Mutating a nanobody against a bacterial nucleotidyltransferase domain protein

The target was the polymerase beta nucleotidyltransferase domain-containing protein of Desulfobacteraceae bacterium IS3, taken as this sequence: MEKNRISFLSIEYERKYLDMIRCMTLRIFQGHDCTIFLFGSRAEGKFQRGSDYDIGVSGLDEPTFFRLKARLSDEVEESLIPYKADVVNFDKVSEDFKNIALRNTVLWKRN

The starting binder was a nanobody (VHH) of 113 residues: EVQLVESGGGVVQPGGSLRLSCVASRIISSSEMMAWYRQTPGNQRDWLATIIGDRRLYYADSVKGRFTVSRDNAKNTVYLQMNSLRPEDTALYYCRDEAYDYWGQGTLVTVSS

Computed backbone of the complex, before any changes:
């Protein structure tokens, strides 16, 4: 009972911030033809307190990518969210890295 | 612009260890994703390891369990700890800022008996 109650409260707590970060991301990247997905430990369904969010983006030119990444980083930092969102340009990473990172993803936006 | 300088290469015997450093000369806080690659003569650069943020670590299967990537943002430095070195690890080792596609000049590691 005690272990399951603590685990449930932890899952609900983490879901709240996931939803907040997803909504911020979708709003900031709104109007751009790009694909956005969650990857890393959060996408694998592994609960880990203190883990930051790894967000993958593809389909943007570099100047636009950096501008929107910076806006998201600033908004997350100014919010009550206790985690960082690391935004990665999947058009610029190696194929070997992609093969590992893309094994488990959660699609947030399709171009 | 960021300049990356690798160091720590040298000659070691099989089974030995080395720690490589990659120091960014100017702007580091913008470098969220740093990686290590290596290259042997006549071959493409092979990806080895990536660090995203402070602790999100990814490794190529060929080095997983033997190599560890880490960073110290206060010193603008990324490290590659290489253990249980093998002759096939002999290569020129590069660090790369994946976001801006900046590369260092490389540091040579030779593993020979």
């Amino acid at each position: 009972m005690e272990k399951n109650r603590i685990s449930f409260l932890s899952i609900e707590y983490e879901r709240k911030y996931l939803d907040m970060i997803r909504c911020m991301t979708l709003r900031i990247f709104q109007g751009h033809d790009c694909t956005i997905f969650l990857f890393g430990s959060r996408a694998e369904g592994k609960f880990q307190r203190g883990s930051d969010y790894d967000i993958g983006v593809s389909g943007l030119d570099e100047p636009t990518f950096f501008r929107l990444k910076a806006r998201l980083s600033d908004e997350v930092e100014e919010s009550l969210i206790p985690y960082k969102a690391d935004v990665v340009n999947f058009d610029k990473v190696s194929e070997d890295f992609k093969n590992i990172a893309l094994r488990n993803t959660v699609l947030w936006k399709r171009n | 612009e960021v300049q990356l300088v690798e160091s720590g290469g040298g000659v070691v015997q099989p089974g030995g260890s080395l720690r490589l450093s990659c120091v960014a000369s100017r702007i580091i806080s913008s470098s969220e994703m740093m990686a290590w690659y290596r290259q042997t003569p006549g071959n493409q650069r092979d990806w080895l390891a990536t660090i995203i943020g402070d602790r999100r670590l990814y490794y190529a299967d060929s080095v997983k369990g033997r190599f560890t990537v880490s960073r110290d943002n206060a010193k603008n430095t990324v490290y590659l700890q290489m253990n249980s070195l093998r002759p096939e690890d002999t290569a020129l080792y590069y660090c790369r800022d994946e976001a801006y596609d900046y590369w260092g000049q490389g540091t040579l590691v030779t593993v020979s008996s």

The site on the target combined strands, helices and loops. The strands supplied Asp54 and the stretch from Lys84 to Asn89, while the helices contributed Phe66 and Lys69 as well as the nonpolar group of Phe97, Ile100 and Ala101. Among the loop residues were Phe39, Ser41 and Lys92 to Ser94.

Every structure and outcome here came from a predictive calculation, and binding was never measured. Residues are numbered sequentially along each chain, without an antibody numbering scheme. Each mutant was made from the running best and compared with it, beginning with the starting nanobody, which could not be placed on the target with confidence.

1. Y100I, in CDR3, ranked lower than the starting design. It exchanged the aromatic ring and hydroxyl of binder Tyr100 for a smaller, branched aliphatic side chain. Neither version had a reliable position on the target, so there were no contacts to explain the drop.

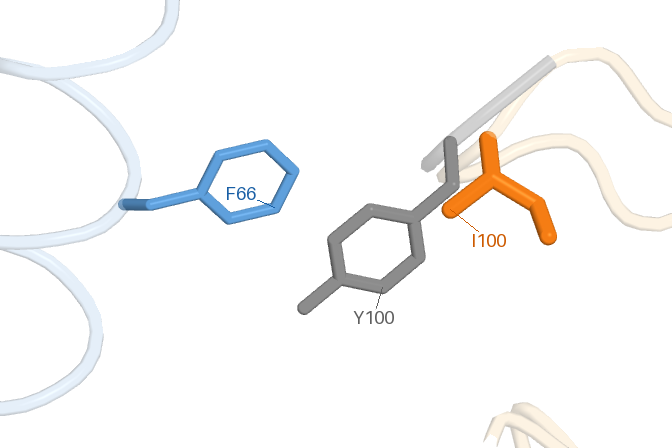
Y100I is shown with target Phe66, the old side chain in gray, the new one in orange and the target in blue. Dashes in these pictures mark polar contacts in a single prediction; the discussion ignores those that don't recur across predictions.

2. T50S/I52L/A99R/Y100F was computed to be unfavorable. The CDR2 mutations at 50 and 52 were conservative, whereas CDR3 gained a long cationic side chain at 99 and lost a hydroxyl at 100. The binding mode remained uncertain, and no single mutation could be blamed.

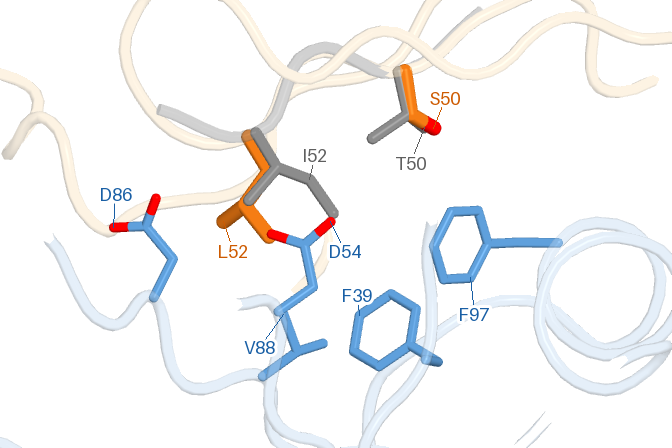
I52L and T50S are shown with target Phe39, Asp54, Asp86, Val88 and Phe97.

3. E98W was disfavored by the calculation. A large indole replaced a carboxylate in CDR3, offering more nonpolar surface to bury. Such surface generally helps only when it meets a matching patch, and the nanobody still found no well-defined place on the target.

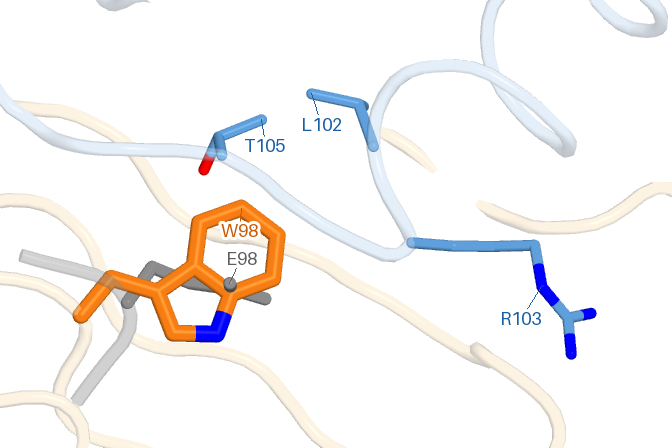
E98W is shown with target Leu102, Arg103 and Thr105.

4. Y59N ranked worse than the starting design. This CDR2 mutation traded an aromatic ring for a short polar amide. With both complexes poorly defined, the result had no clear structural explanation.

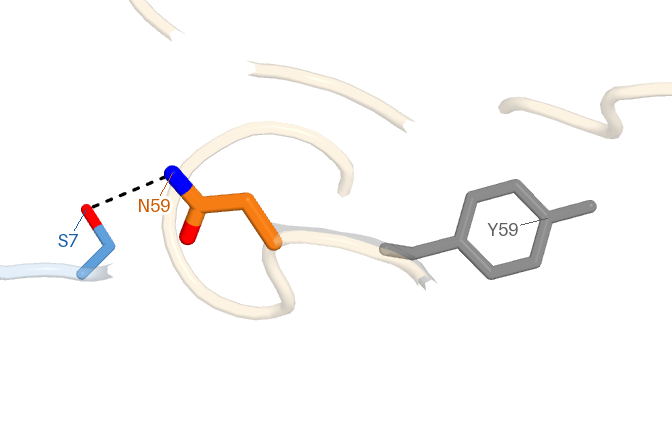
Y59N is shown with target Ser7.

5. The I52L/R56L/R96N/Y100S mutant was expected to be a weaker binder. It removed a positive charge from each of CDR2 and CDR3, shifted the branch point at 52 and took away the ring at 100. No trustworthy interface emerged, and the starting design remained the running best.

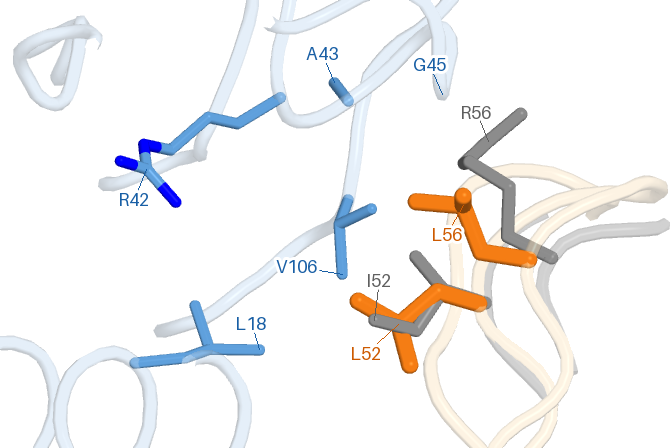
R56L and I52L are shown with target Leu18, Arg42, Ala43 and Val106.

6. A99Q, in CDR3, ranked far higher and became the running best. Where the alanine version had no settled position, binder Gln99 lay against target Phe66, Val88 and Asn89 and hydrogen-bonded to the Asn89 backbone. Glutamine has methylenes that can cover nonpolar surface and a neutral amide that can pair with a main chain, a combination that probably fixed the loop in place. The rest of the interface could now be read as well. In CDR2, binder Thr50, Ile52 and Tyr58 gathered around target Phe97, and binder Arg56 formed a salt bridge with target Asp54.

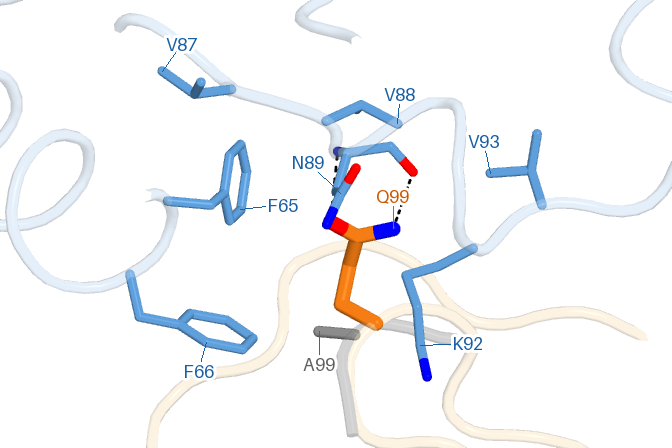
A99Q is shown with target Phe65, Phe66, Val88 and Asn89.

7. E32D/Y58L/Q99L/Y100E was strongly disfavored, and the complex was no longer well defined. In the running best, binder Glu32 of CDR1 sat near the like charge of target Asp86, binder Tyr58 covered target Phe39, Phe97 and Ala101, and binder Tyr100 leaned on target Phe66. A leucine side chain at 99 could not reproduce the glutamine's hydrogen bond, and glutamate at 100 seemed a poor partner for a phenyl ring. Either could have mattered, but their effects were inseparable from those at 32 and 58.

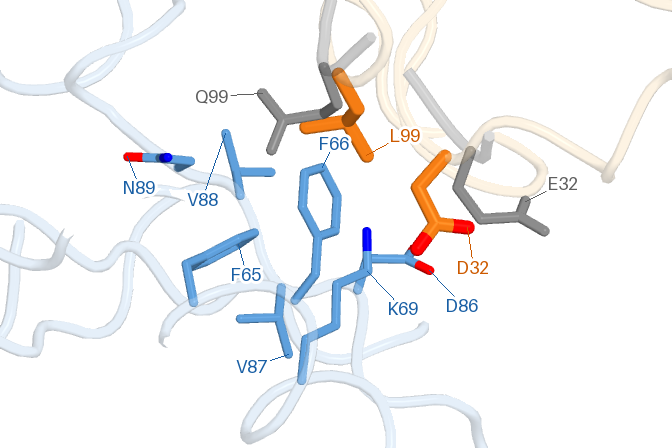
Q99L and E32D are shown with target Phe66, Lys69, Asp86 and Asn89.

8. T50S/I52N/Y58Q/Q99W ranked far below the running best. Binder Ile52 had nestled among target Phe39, Asp86, Val88 and Phe97, with binder Thr50 and Tyr58 also meeting Phe97. The mutant made this largely nonpolar face more polar and put a bulky indole in place of the amide at 99. It could not be positioned reliably, perhaps because both parts of the interface suffered together.

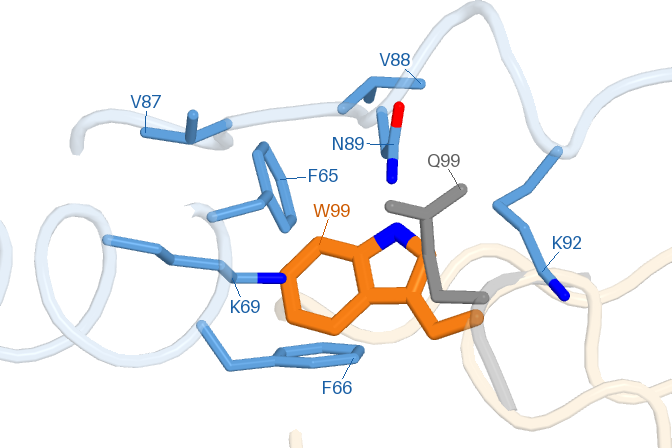
Q99W is shown with target Phe65, Phe66, Val88 and Asn89.

9. For R56E/Y58V/Y59F/R96D, the computed effect was very unfavorable. Binder Arg56 had rested against target Ser41 and paired with target Asp54, so a glutamate there would have faced another acid. Valine at 58 offered less reach toward the target's nonpolar patch, while binder Tyr59 and Arg96 had only grazed target Ile100 and Lys92, respectively. The charge reversals were plausible reasons why the binding mode dissolved, although this mutant isolated neither.

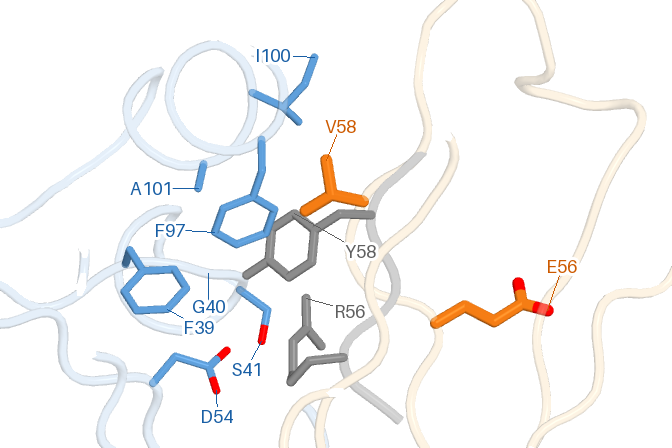
R56E and Y58V are shown with target Phe39, Ser41, Asp54 and Phe97.

10. R56K left the ranking essentially unchanged, and arginine was retained. The lysine kept the salt bridge to target Asp54 and gave up the contact with target Ser41. In exchange it paired with target Asp86 and lay against target Asp52, hydrogen-bonding to its backbone. The new contacts brought no net advantage, suggesting that either flexible cation could satisfy this acidic corner.

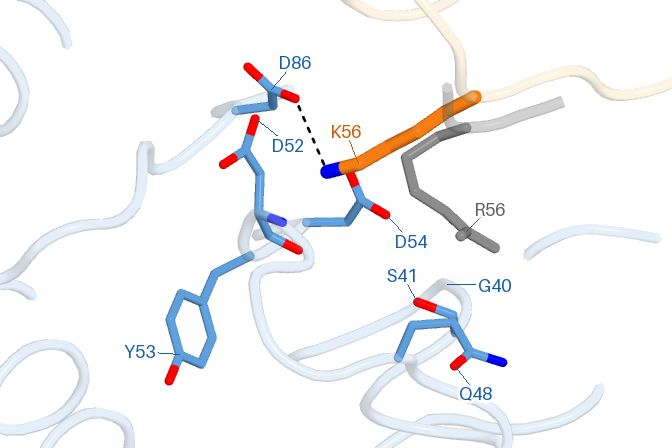
R56K is shown with target Ser41, Asp52, Asp54 and Asp86.

11. With Q99E, the nanobody was expected to be a much weaker binder. Glutamate has nearly the shape of glutamine, yet the arrangement against target Phe66, Val88 and Asn89 was no longer predicted with confidence. A carboxylate cannot donate a hydrogen bond and is costly to strip of water beside nonpolar groups. The neutral amide therefore seemed to matter at 99, beyond mere length.

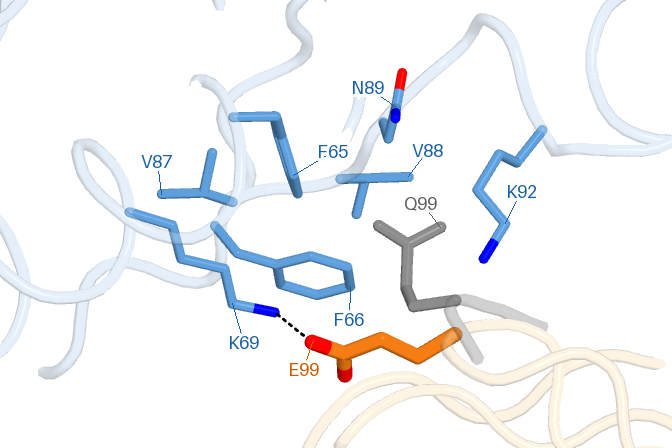
Q99E is shown with target Phe66, Lys69, Val88 and Asn89.

12. R56Y ranked far worse than the running best. Tyrosine preserved bulk and some capacity for hydrogen bonding, but could not form the salt bridge with target Asp54, and the nanobody's placement became uncertain. Taken with the tolerance for lysine, this pointed to positive charge as the useful property at binder position 56.

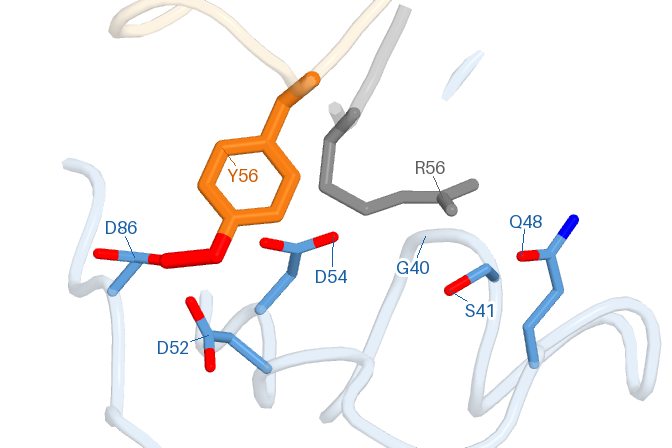
R56Y is shown with target Ser41, Asp52, Asp54 and Asp86.

13. R96E, at the base of CDR3, was computed to be highly unfavorable. Binder Arg96 had made only glancing contact with target Lys92, so the contacts did not explain the loss of a defined complex. Simple charge pairing would even have favored an acid near that lysine. The arginine may instead have supported the shape or charge balance of a loop already rich in acidic residues.

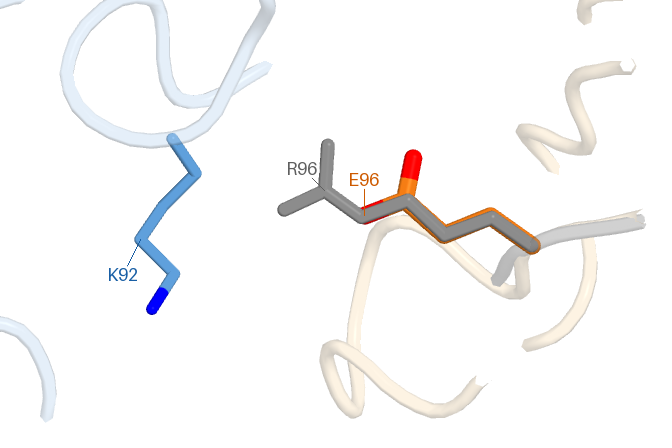
R96E is shown with target Lys92.

14. Y100R was favored by the calculation and joined A99Q in the running best. Like the tyrosine, binder Arg100 lay against target Phe66, an aromatic surface that can suit both its aliphatic stem and its flat cationic head. Target Glu62 was nearby, though no salt bridge to it was seen. The new contacts arose elsewhere: binder framework Trp47 met target Ser94, and binder Glu98 touched target Val93 and hydrogen-bonded to the Ser94 backbone. Part of the benefit may thus have come from a small reseating of the nanobody.

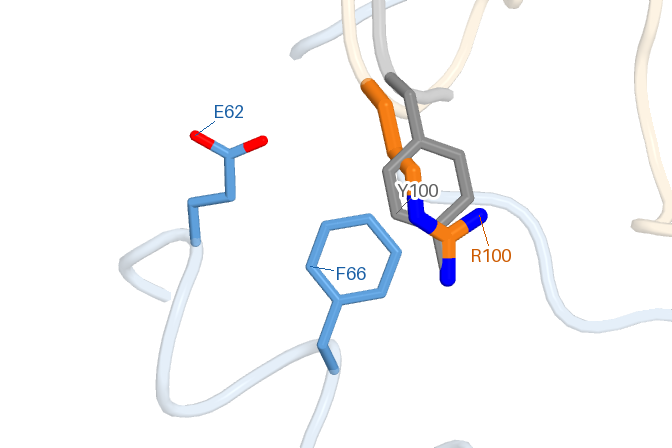
Y100R is shown with target Glu62 and Phe66.

15. Y58L ranked lower, so the tyrosine stayed. Leucine still reached target Phe97 and Ala101, as the ring had done. Elsewhere, binder Arg55 gained a hydrogen bond to the backbone of target Gly50, while binder Trp47 parted from target Ser94. The contacts gave no decisive explanation, but a broad aromatic ring may have covered this patch better than a branched aliphatic group.

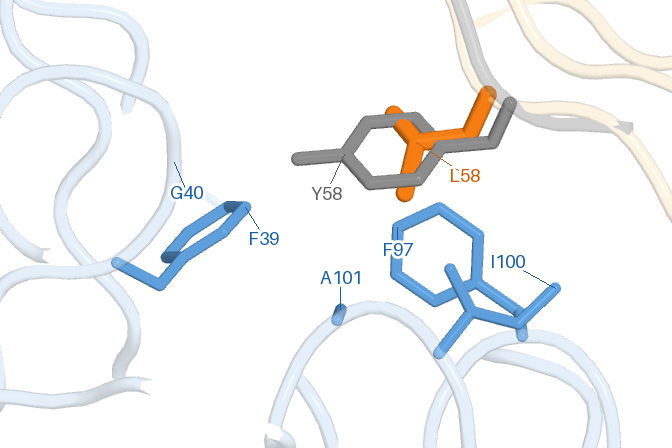
Y58L is shown with target Phe39, Phe97, Ile100 and Ala101.

16. The calculation strongly disfavored E32D/Q99S/R100Y/D101S, which had no dependable binding mode. In the running best, binder Glu32 now formed a salt bridge with target Lys69, and binder Asp101 just brushed target Lys92. The mutant altered both residues, undid the favorable mutation at 100 and shortened the side chain at 99. Serine was probably too short to reach the backbone of target Asn89 as glutamine had, though the loss could not be assigned to it alone.

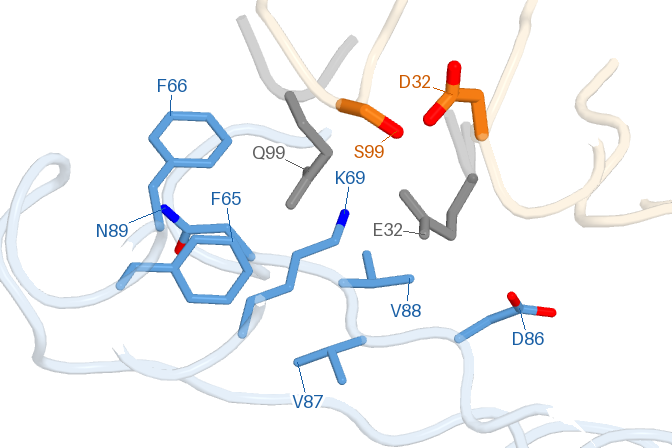
Q99S and E32D are shown with target Phe66, Lys69, Asp86 and Asn89.

17. L57T ranked about level with the running best and was not kept. Although it sat between binder Arg56 and Tyr58 in CDR2, position 57 made no consistent contact with the target as either leucine or threonine. Neighboring side chains in an extended segment often point in opposite directions, which could explain the indifference.

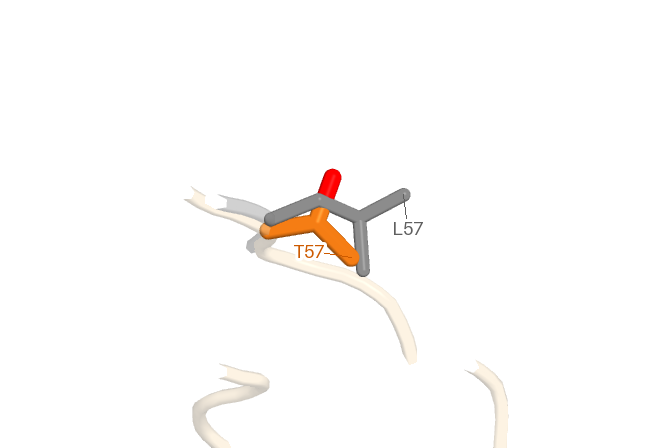
L57T is shown, with no target residue near enough to draw.

18. E32D/M33A/Y59L/E98D ranked higher, and all four mutations were carried forward. In CDR1, binder Asp32 kept the salt bridge to target Lys69, added a hydrogen bond to the backbone of target Val87 and touched target Asp86 despite their like charges. Binder Met33 had contacted target Val88, Val93 and Phe97, whereas alanine scarcely reached Val88. Binder Leu59 skimmed target Ile100 as the tyrosine had, and binder Asp98 stayed against target Val93 but lost the hydrogen bond to Ser94. Elsewhere, the backbone of binder Ser30 hydrogen-bonded to target Lys69, and binder Arg96 to the backbone of target Lys92. The smaller side chains may have allowed a closer polar fit, but none could be credited individually.

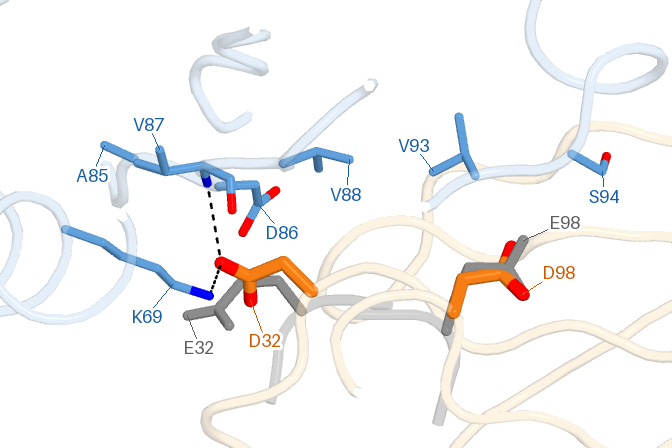
E32D and E98D are shown with target Lys69, Asp86, Val87, Val93 and Ser94.

19. L57T, made on the new running best, was computed to be about neutral, and leucine was retained. Again neither side chain engaged the target steadily. In CDR1, binder Ser31 took over the contact with target Asp86 from binder Asp32, easing the proximity of the acids, while binder Ser30 lost its hydrogen bond to target Lys69. These shifts either offset each other or mattered little.

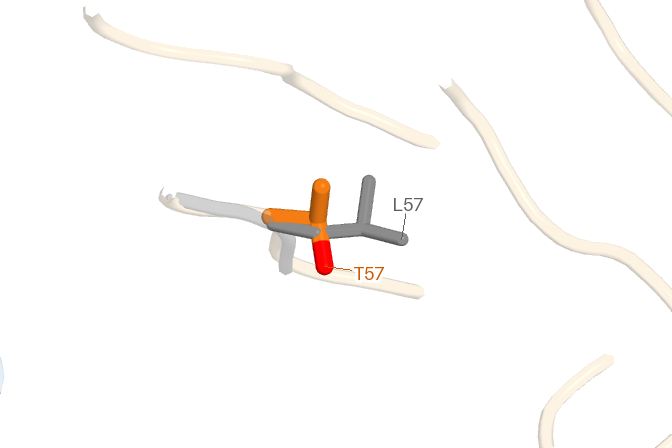
L57T is shown without target residues, none being close enough to draw.

The best design overall was mutant 18, which carried E32D/M33A/Y59L/E98D/A99Q/Y100R and ranked far above the start. Its sequence was: EVQLVESGGGVVQPGGSLRLSCVASRIISSSDAMAWYRQTPGNQRDWLATIIGDRRLYLADSVKGRFTVSRDNAKNTVYLQMNSLRPEDTALYYCRDDQRDYWGQGTLVTVSS

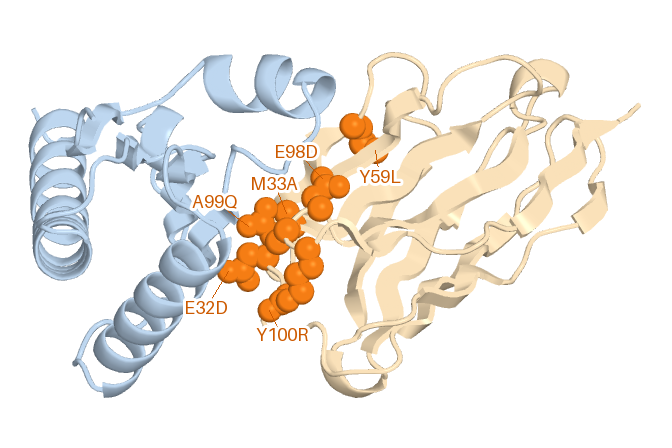
The whole final complex is shown with the target in pale blue, the binder in pale orange and the side chains that differ from the start as orange spheres.

Above all, the predictions favored glutamine at binder position 99, lying along target Val88 and Asn89 with its neutral amide bonded to the backbone. They also favored a flexible cation at 56, either arginine or lysine, facing target Asp54. Arginine was preferred to tyrosine at 100, against target Phe66, and tyrosine to leucine at 58. That tyrosine joined binder Trp47, Thr50 and Ile52 in covering the nonpolar patch around target Phe97, although those three positions were never varied alone. Aspartate at 32, paired with target Lys69, and smaller residues at 33, 59 and 98 were supported only as a group.

The mutations to avoid, by these predictions, were an acid at 99 or 96 and the replacement of the cation at 56 with a neutral ring. Polar residues at 52 and 58 were also suspect, though tested only alongside other mutations. Position 57 accepted leucine or threonine equally, but the sensitivity of binder Arg96 suggested that a residue with little target contact was not always free to change.